The target is the Activator of Hsp90 ATPase homologue 1/2-like C-terminal domain-containing protein from Gammaproteobacteria.

Target sequence: MDGSTTNDAVLQTTRTYPWPADTIYQAFADPERLAKWWGPNGFSNTFETFGFAEGGEWRYTMHSPDGQDFKNVCVFVELIPAEKLVIKHDSAPRFTLTITLEESNNQTLLTWTQKFEDPQVASAVRHLAEPGNEQNLDRLGENLNRSA

Starting minibinder sequence: SIDFDKLSEEERFLEGIKLLQKYEKELKEKKKKGEKISEEEKELFEEAISYLSGPAAPLYAMLFNQLIQ

In silico complex, binder last:
Amino acid sequence: MDGSTTNDAVLQTTRTYPWPADTIYQAFADPERLAKWWGPNGFSNTFETFGFAEGGEWRYTMHSPDGQDFKNVCVFVELIPAEKLVIKHDSAPRFTLTITLEESNNQTLLTWTQKFEDPQVASAVRHLAEPGNEQNLDRLGENLNRSA
Amino acid sequence: SIDFDKLSEEERFLEGIKLLQKYEKELKEKKKKGEKISEEEKELFEEAISYLSGPAAPLYAMLFNQLIQ
Repeated sequence: MDGSTTNDAVLQTTRTYPWPADTIYQAFADPERLAKWWGPNGFSNTFETFGFAEGGEWRYTMHSPDGQDFKNVCVFVELIPAEKLVIKHDSAPRFTLTITLEESNNQTLLTWTQKFEDPQVASAVRHLAEPGNEQNLDRLGENLNRSA
Repeated sequence: SIDFDKLSEEERFLEGIKLLQKYEKELKEKKKKGEKISEEEKELFEEAISYLSGPAAPLYAMLFNQLIQ
């Protein structure tokens, strides 16, 4: 049994930001901001639907720097302001992204946990997706810095 | 040979990933040896990328561009 609840299907990273948890949370909640920082370096987004509420649908197209478009269908499963977002990626590849925010000492620890439904998919994309997730969190930090 | 038209979206994605893992290994070996990739090999890689969706696809597209330099 290969990674049903362990690292085999999970990509996780953390980042500490010098902003309050609610400030970081709002960068997810605002579709104009989110569209600017979501994805690896060089990517842009067009949001077709952004129902930021529990059970709400998020449909968006990622645009690569090479001009390719990649459609995504997601659902917001759990939204706790300043604390937690759980987003299910319902188009292929299926995964659940859990983001937690833990504020202390004027800093916030963001934990980004991406759990794939199929461990084979996680294994195949890990070498690309882990660096991509780090870039995404760099872009979040840059977005927060511009808004401060 | 696999008939991609008969696969579900998730099955098509998984088969595309398998092809890309194989081609990635082969292209890396060719680049290491200084060998030129053929137009046929390039087309096969691009076709495999076309079966992907979601955030994995752009990452493989970027990898492909690095390998064909």

Every structure and binding outcome here is computed from a model of the interface, not measured.

## Step 1: Q21I

Q21, in the binder's first helix, rests against target A124. Where does Q21I land relative to the parent sequence, the best design so far, which here is the starting one?

On par, in predicted binding. Isoleucine touches the same alanine and nothing new, so a more hydrophobic side chain seems to have little to gain. The parent keeps Q21.

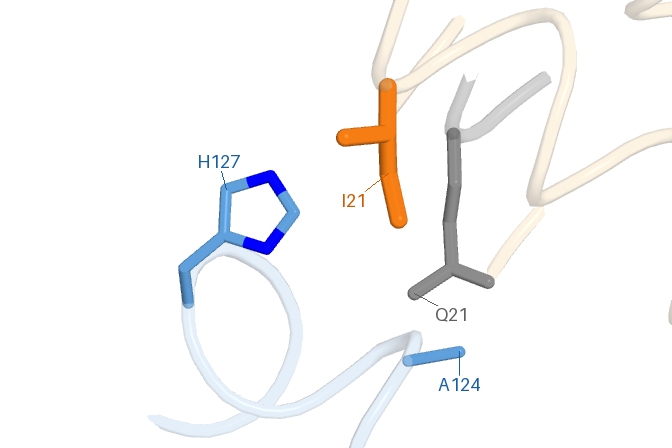
Q21I beside target A124 and H127, with the old side chain gray, the new one orange and target residues blue. In every panel, a dashed line is a polar contact in that particular model; some don't hold up in repeat predictions, and the text doesn't count them.

## Step 2: L59I

L59, in the binder's third helix, packs against target P40 and L128. Is L59I a gain, a loss or neutral for binding?

Neutral, the model predicts. Isoleucine keeps both partners and adds target G132, while binder E10 settles against target R94. The two isomers appear to fill this spot comparably in this parent, and L59 stays.

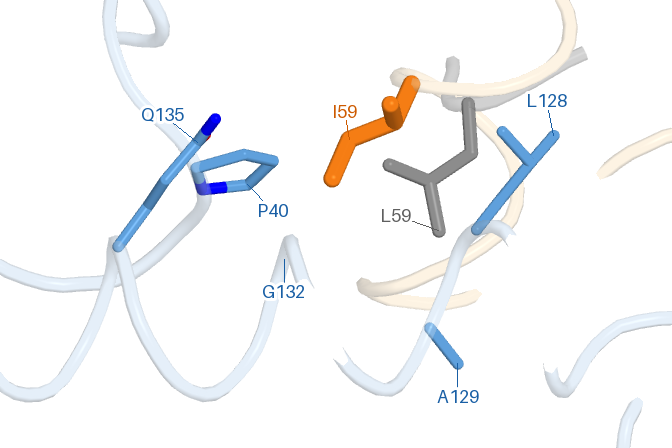
L59I with target P40, L128 and G132.

## Step 3: E9R

Binder E9, in the first helix, lies against target A92. Is the charge reversal E9R positive, negative or null for predicted affinity?

Null, most likely. Arginine finds no steady partner, and binder L59 loses touch with target P40. The A92 contact seems to matter little, and the mutation is not kept.

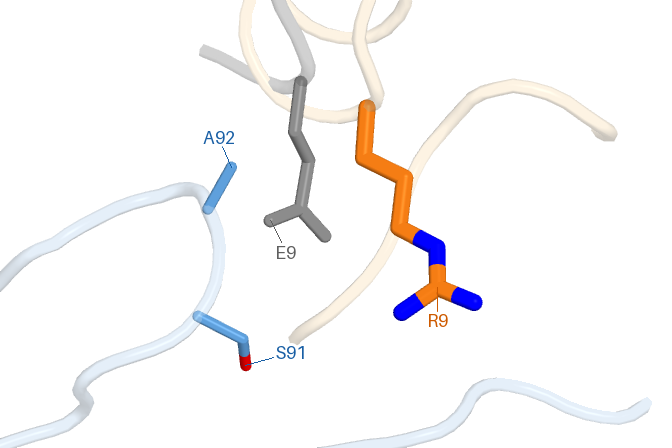
E9R near target S91 and A92.

## Step 4: E9S

E9S puts a short, uncharged side chain where the binder's glutamate meets target A92. Does it retain, exceed or fall short of the parent's binding?

It is predicted to retain it. Serine only grazes A92, and binder E10 comes to rest on target R94. Position 9 appears indifferent to both charge and length. E9 remains.

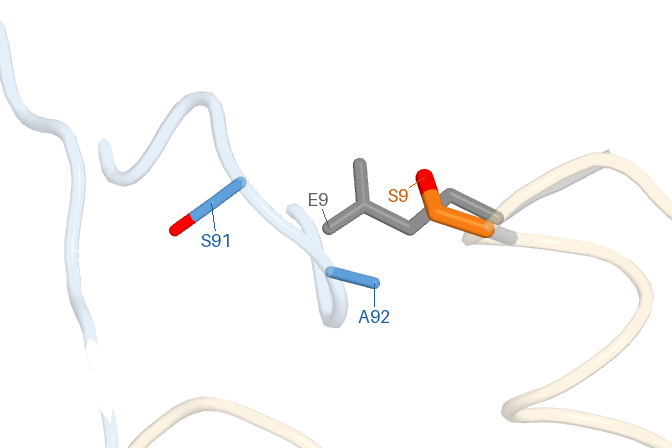
E9S near target S91 and A92.

## Step 5: E10L

The binder's neighboring E10 only brushes the target loop of A92, P93 and R94. Where does E10L land relative to the parent?

Below it in predicted binding, and the model can no longer place the binder with confidence. Leucine may give up a useful attraction to the positive R94, but such light contacts do not establish the cause. E10 stays.

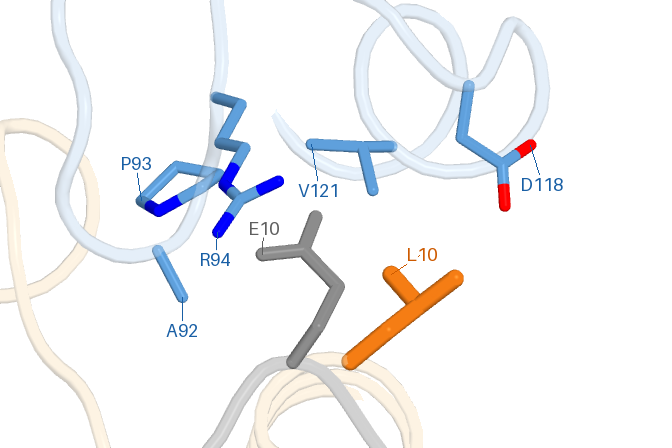
E10L with target A92, P93 and R94.

## Step 6: L63T

Binder L63, in the third helix, sits against L128 on a target helix. Does L63T count as a gain, a loss or neutral?

Neutral, by prediction. The smaller, more polar threonine hardly reaches L128, while binder E10 again meets target R94. Close packing from position 63 seems dispensable. The parent is unchanged.

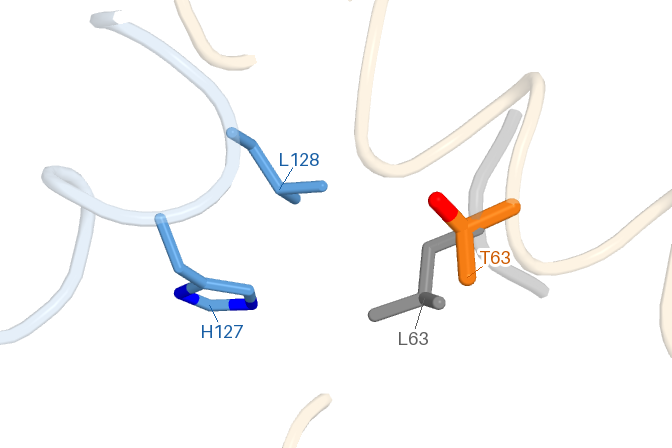
L63T beside target H127 and L128.

## Step 7: N65H

N65, further along the binder's third helix, hydrogen-bonds to target D66. Is N65H positive, negative or null for affinity?

Most likely null, according to the model. Histidine only skims D66. Elsewhere, binder I49, P58 and M62 gain contacts with target F70, M62 and P40, respectively. Either these offset the lost bond or it was worth little. N65 is kept.

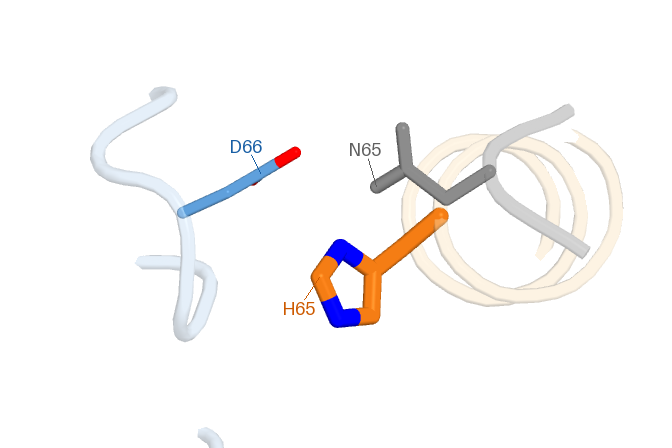
N65H beside target D66.

## Step 8: F13K/L63F

F13, in the binder's first helix, packs against target P93 and V121, and binder L63 against target L128. Does F13K/L63F retain, exceed or fall short of the parent's binding?

It is predicted to fall short, and no reliable binding pose emerges. Lysine would bring a charge to a nonpolar patch, and phenylalanine might crowd L128. Either could be responsible, since neither is tested alone. Both are dropped.

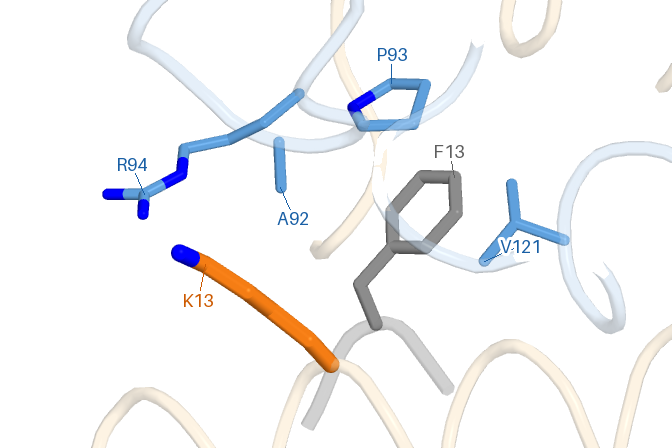
F13K with target A92, P93, R94 and V121.

## Step 9: A61V

A61, in the binder's third helix, makes only glancing contact with target D66 and Q68. Where does A61V land relative to the parent?

Above it in predicted binding. Valine reaches target F43 and F70, probably filling space beside these aromatic rings that alanine leaves empty. Binder I49 also gains target F70, and binder P58 gains target P40 and M62, although binder N65 loses its bond to D66. A61V enters the parent sequence.

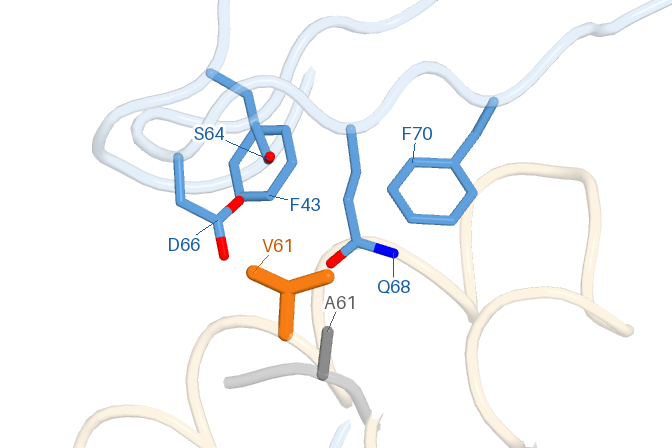
A61V with target F43, D66, Q68 and F70.

## Step 10: M62Q

The binder's M62, next along the helix, lies against P40 and F43 in a target loop. Is M62Q a gain, a loss or neutral?

A large predicted gain. Glutamine keeps P40, lets go of F43, and hydrogen-bonds to target Q135 and the backbone of target N41. An amide suits these polar groups, but the benefit may come as much from removing a poorly fitting methionine as from the bonds. M62Q is carried forward.

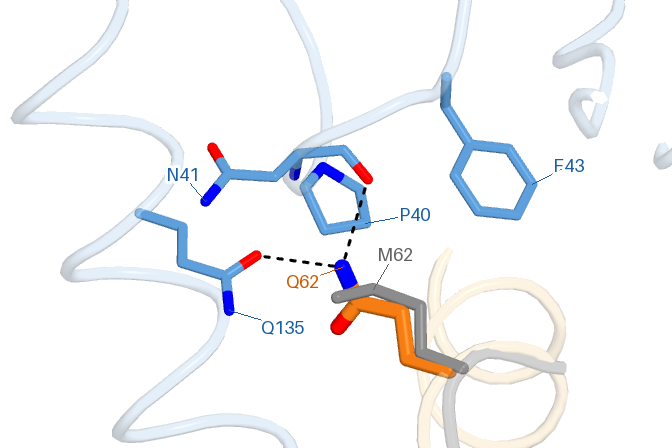
M62Q with target P40, N41, F43 and Q135.

## Step 11: V61I

Binder V61 now nestles against target F43 and F70. Is the slightly larger side chain of V61I positive, negative or null for affinity?

The prediction is most likely null. Isoleucine touches the same rings, while binder I49 leaves F70 and binder Q62 leaves target P40. Valine seems to be big enough already, and it stays.

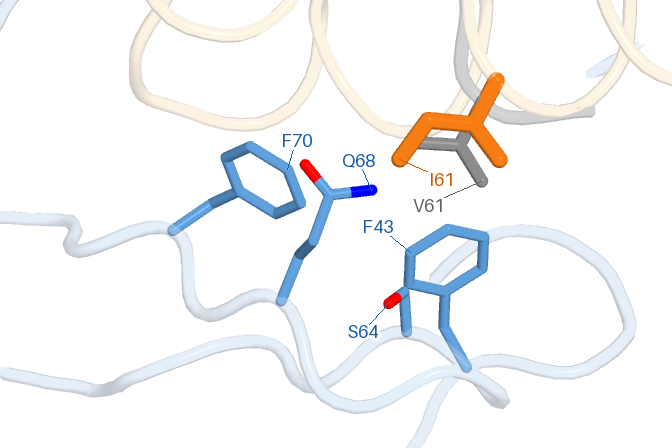
V61I with target F43 and F70.

## Step 12: Y60I

Binder Y60, in the third helix, rests on target L128. Does Y60I retain, exceed or fall short of the parent's binding?

It falls far short in the prediction. Isoleucine still touches L128, but the interface shifts. Binder G54 loses its backbone hydrogen bond with target K71, and binder I49 and P58 lose target F70 and P40. Binder E10 gains target P93 and a bond to the R94 backbone, and binder F13 gains target V125, evidently without making up the difference. The broad tyrosine ring may set how the binder sits. Y60 is kept.

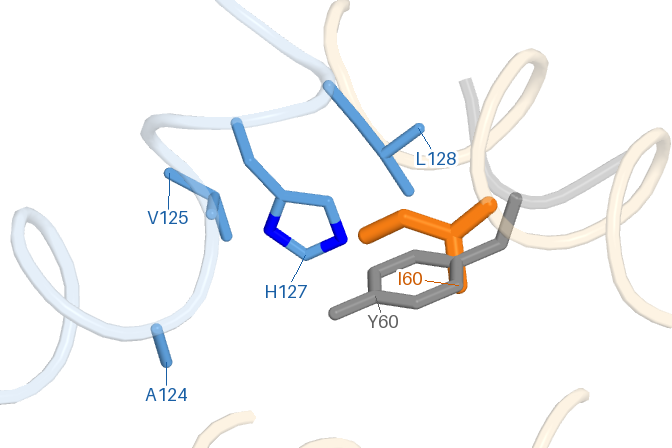
Y60I with target A124, V125, H127 and L128.

## Step 13: L14Y

L14, in the binder's first helix, is only loosely in touch with target D118 and V121. Where does L14Y land relative to the parent?

Above it, the model predicts. Tyrosine packs against both residues and hydrogen-bonds to D118, while binder E9 slips off target A92. A long ring with a polar tip plausibly suits a site where a valine lies next to an aspartate. L14Y joins the parent sequence.

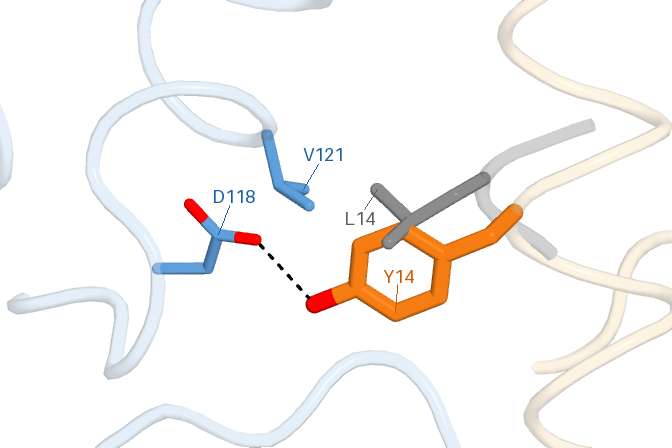
L14Y with target D118 and V121.

## Step 14: S53D/A56V

S53, in the loop before the binder's third helix, hydrogen-bonds to the backbone of target A92. Binder A56, at the start of that helix, just grazes target V125. Is S53D/A56V a gain, a loss or neutral?

A predicted gain. Aspartate switches to target K71, bonding to its backbone and lying against it, where the opposite charges may help. Valine packs against the nonpolar target P93 and V125, and binder E9 regains A92. The credit cannot be divided between the mutations, and both are carried forward.

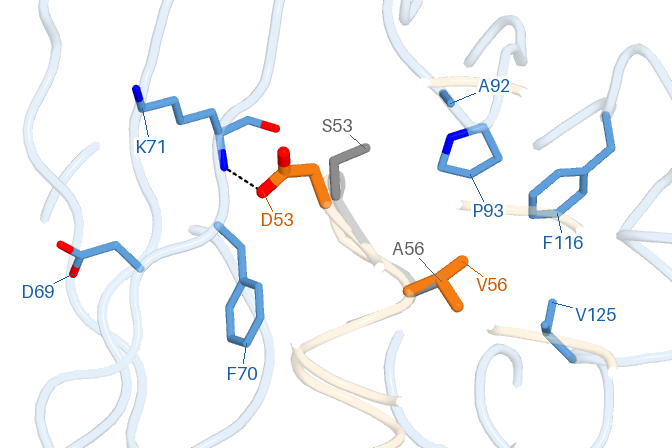
S53D/A56V with target K71, A92, P93 and V125.

## Step 15: G54E

G54, in the same binder loop, shares a backbone hydrogen bond with K71 on a target strand. Is G54E positive, negative or null for affinity?

Most likely negative, and by a wide predicted margin. Glutamate contacts the target's Y60, M62 and N72, with hydrogen bonds to its Y60, N72 and H89. But the backbone pairing with K71 disappears, and binder D53, P55 and L59 lose their packing on target K71, H89 and P40, respectively. Glycine probably lets the loop lie close to the strand, whereas glutamate displaces it and may bury a charge. G54 stays.

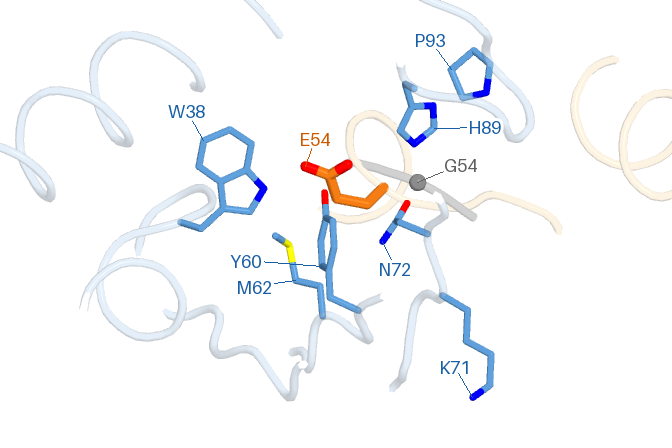
G54E with target Y60, M62, K71, N72 and H89.

## Step 16: Q62I

Binder Q62 touches target P40 and hydrogen-bonds to target Q135 and the N41 backbone. Does Q62I retain, exceed or fall short of the parent's binding?

It is expected to retain it. Isoleucine forms neither bond and packs against target P40 and F43. The bonds thus appear replaceable. Methionine had these same partners, so the contacts do not explain its poorer showing. Q62 remains.

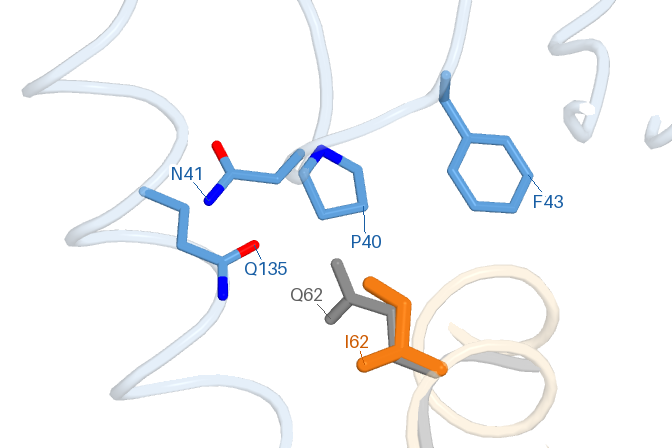
Q62I with target P40, N41, F43 and Q135.

## Step 17: Q21L/L59I

Binder Q21 now scarcely reaches target A124, while binder L59 packs against target P40, L128 and A129. Where does Q21L/L59I land relative to the parent?

Far below it in predicted binding. L21 settles against A124, and I59 keeps L128 and A129 but loses P40. L59I alone was neutral in an earlier parent, so the cause could be Q21L, the pairing, or an interface that has become less tolerant of isoleucine. Neither mutation is kept.

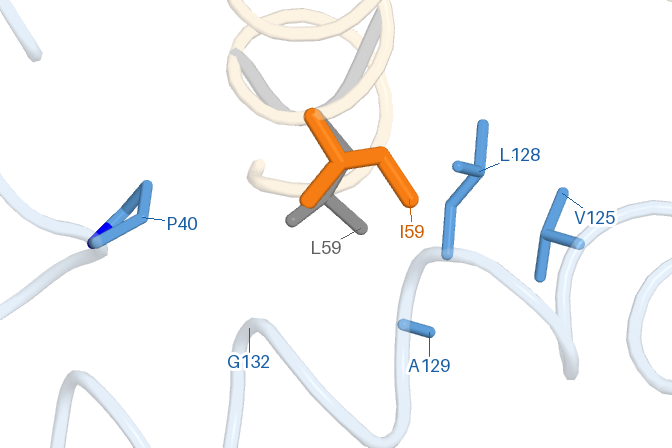
L59I with target P40, L128 and A129.

## Step 18: I2V

I2, in the loop at the binder's N-terminus, has no steady contact with the target. Is I2V a gain, a loss or neutral?

Neutral, in the model. Valine makes no lasting contact either, and so small a change away from the interface probably goes unnoticed. I2 stays.

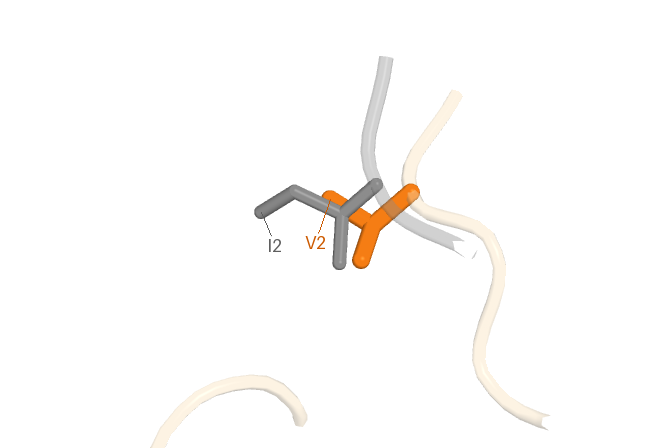
I2V, with no target residue close enough to be drawn.

## Step 19: Q62N

Q62N shortens the binder amide that reaches target P40, N41 and Q135. Is it positive, negative or null for predicted affinity?

Null, most likely. Asparagine keeps only the bond to the N41 backbone, which again suggests that the Q135 bond is not essential. The parent keeps Q62.

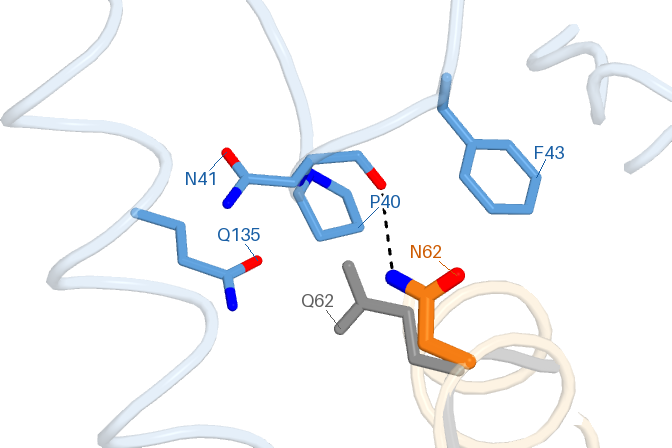
Q62N with target P40, N41, F43 and Q135.

## The final design

The best design comes from step 14 and carries L14Y/S53D/A56V/A61V/M62Q. Its interface is modeled with confidence, and it is predicted to bind far better than the starting sequence.

Final sequence: SIDFDKLSEEERFYEGIKLLQKYEKELKEKKKKGEKISEEEKELFEEAISYLDGPVAPLYVQLFNQLIQ

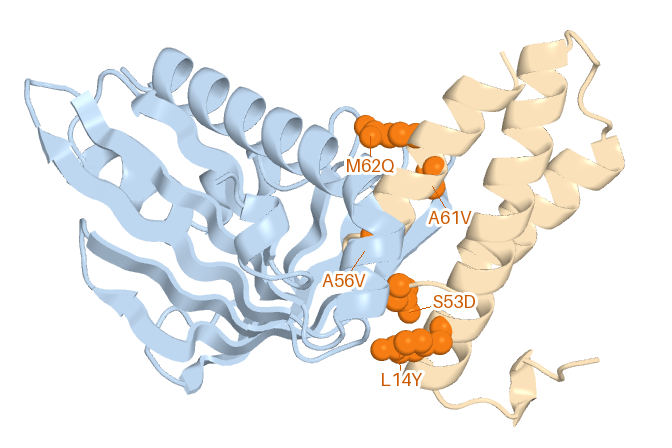
The final complex, with the target pale blue, the binder pale orange and side chains that differ from the start as orange spheres.

## What this target wants

The predictions favor an interface built on the binder's third helix and the loop before it. Valine or isoleucine at binder position 61 meets target F43 and F70, alongside binder P58. Binder L59 and Y60 cover target L128, with tyrosine much preferred to isoleucine at 60. Position 62 does best with glutamine, though asparagine and isoleucine match it and methionine appears less suitable. In the loop, G54 pairs with the backbone of target K71. Binder D53 and V56 are favored as a pair, reaching target K71 and the P93 and V125 patch.

On the binder's first helix, the predictions favor tyrosine at 14, where it can both pack on target V121 and bond to target D118. Binder F13 covers the nonpolar patch beside it. Binder positions 2, 9 and 65 tolerate the changes tried, as do 21 with isoleucine and 63 with threonine.

The predictions argue against G54E, Y60I and E10L, and against the pairs F13K/L63F and Q21L/L59I. Above all, they warn against new contacts that come at the cost of the loop's close fit to the target strand.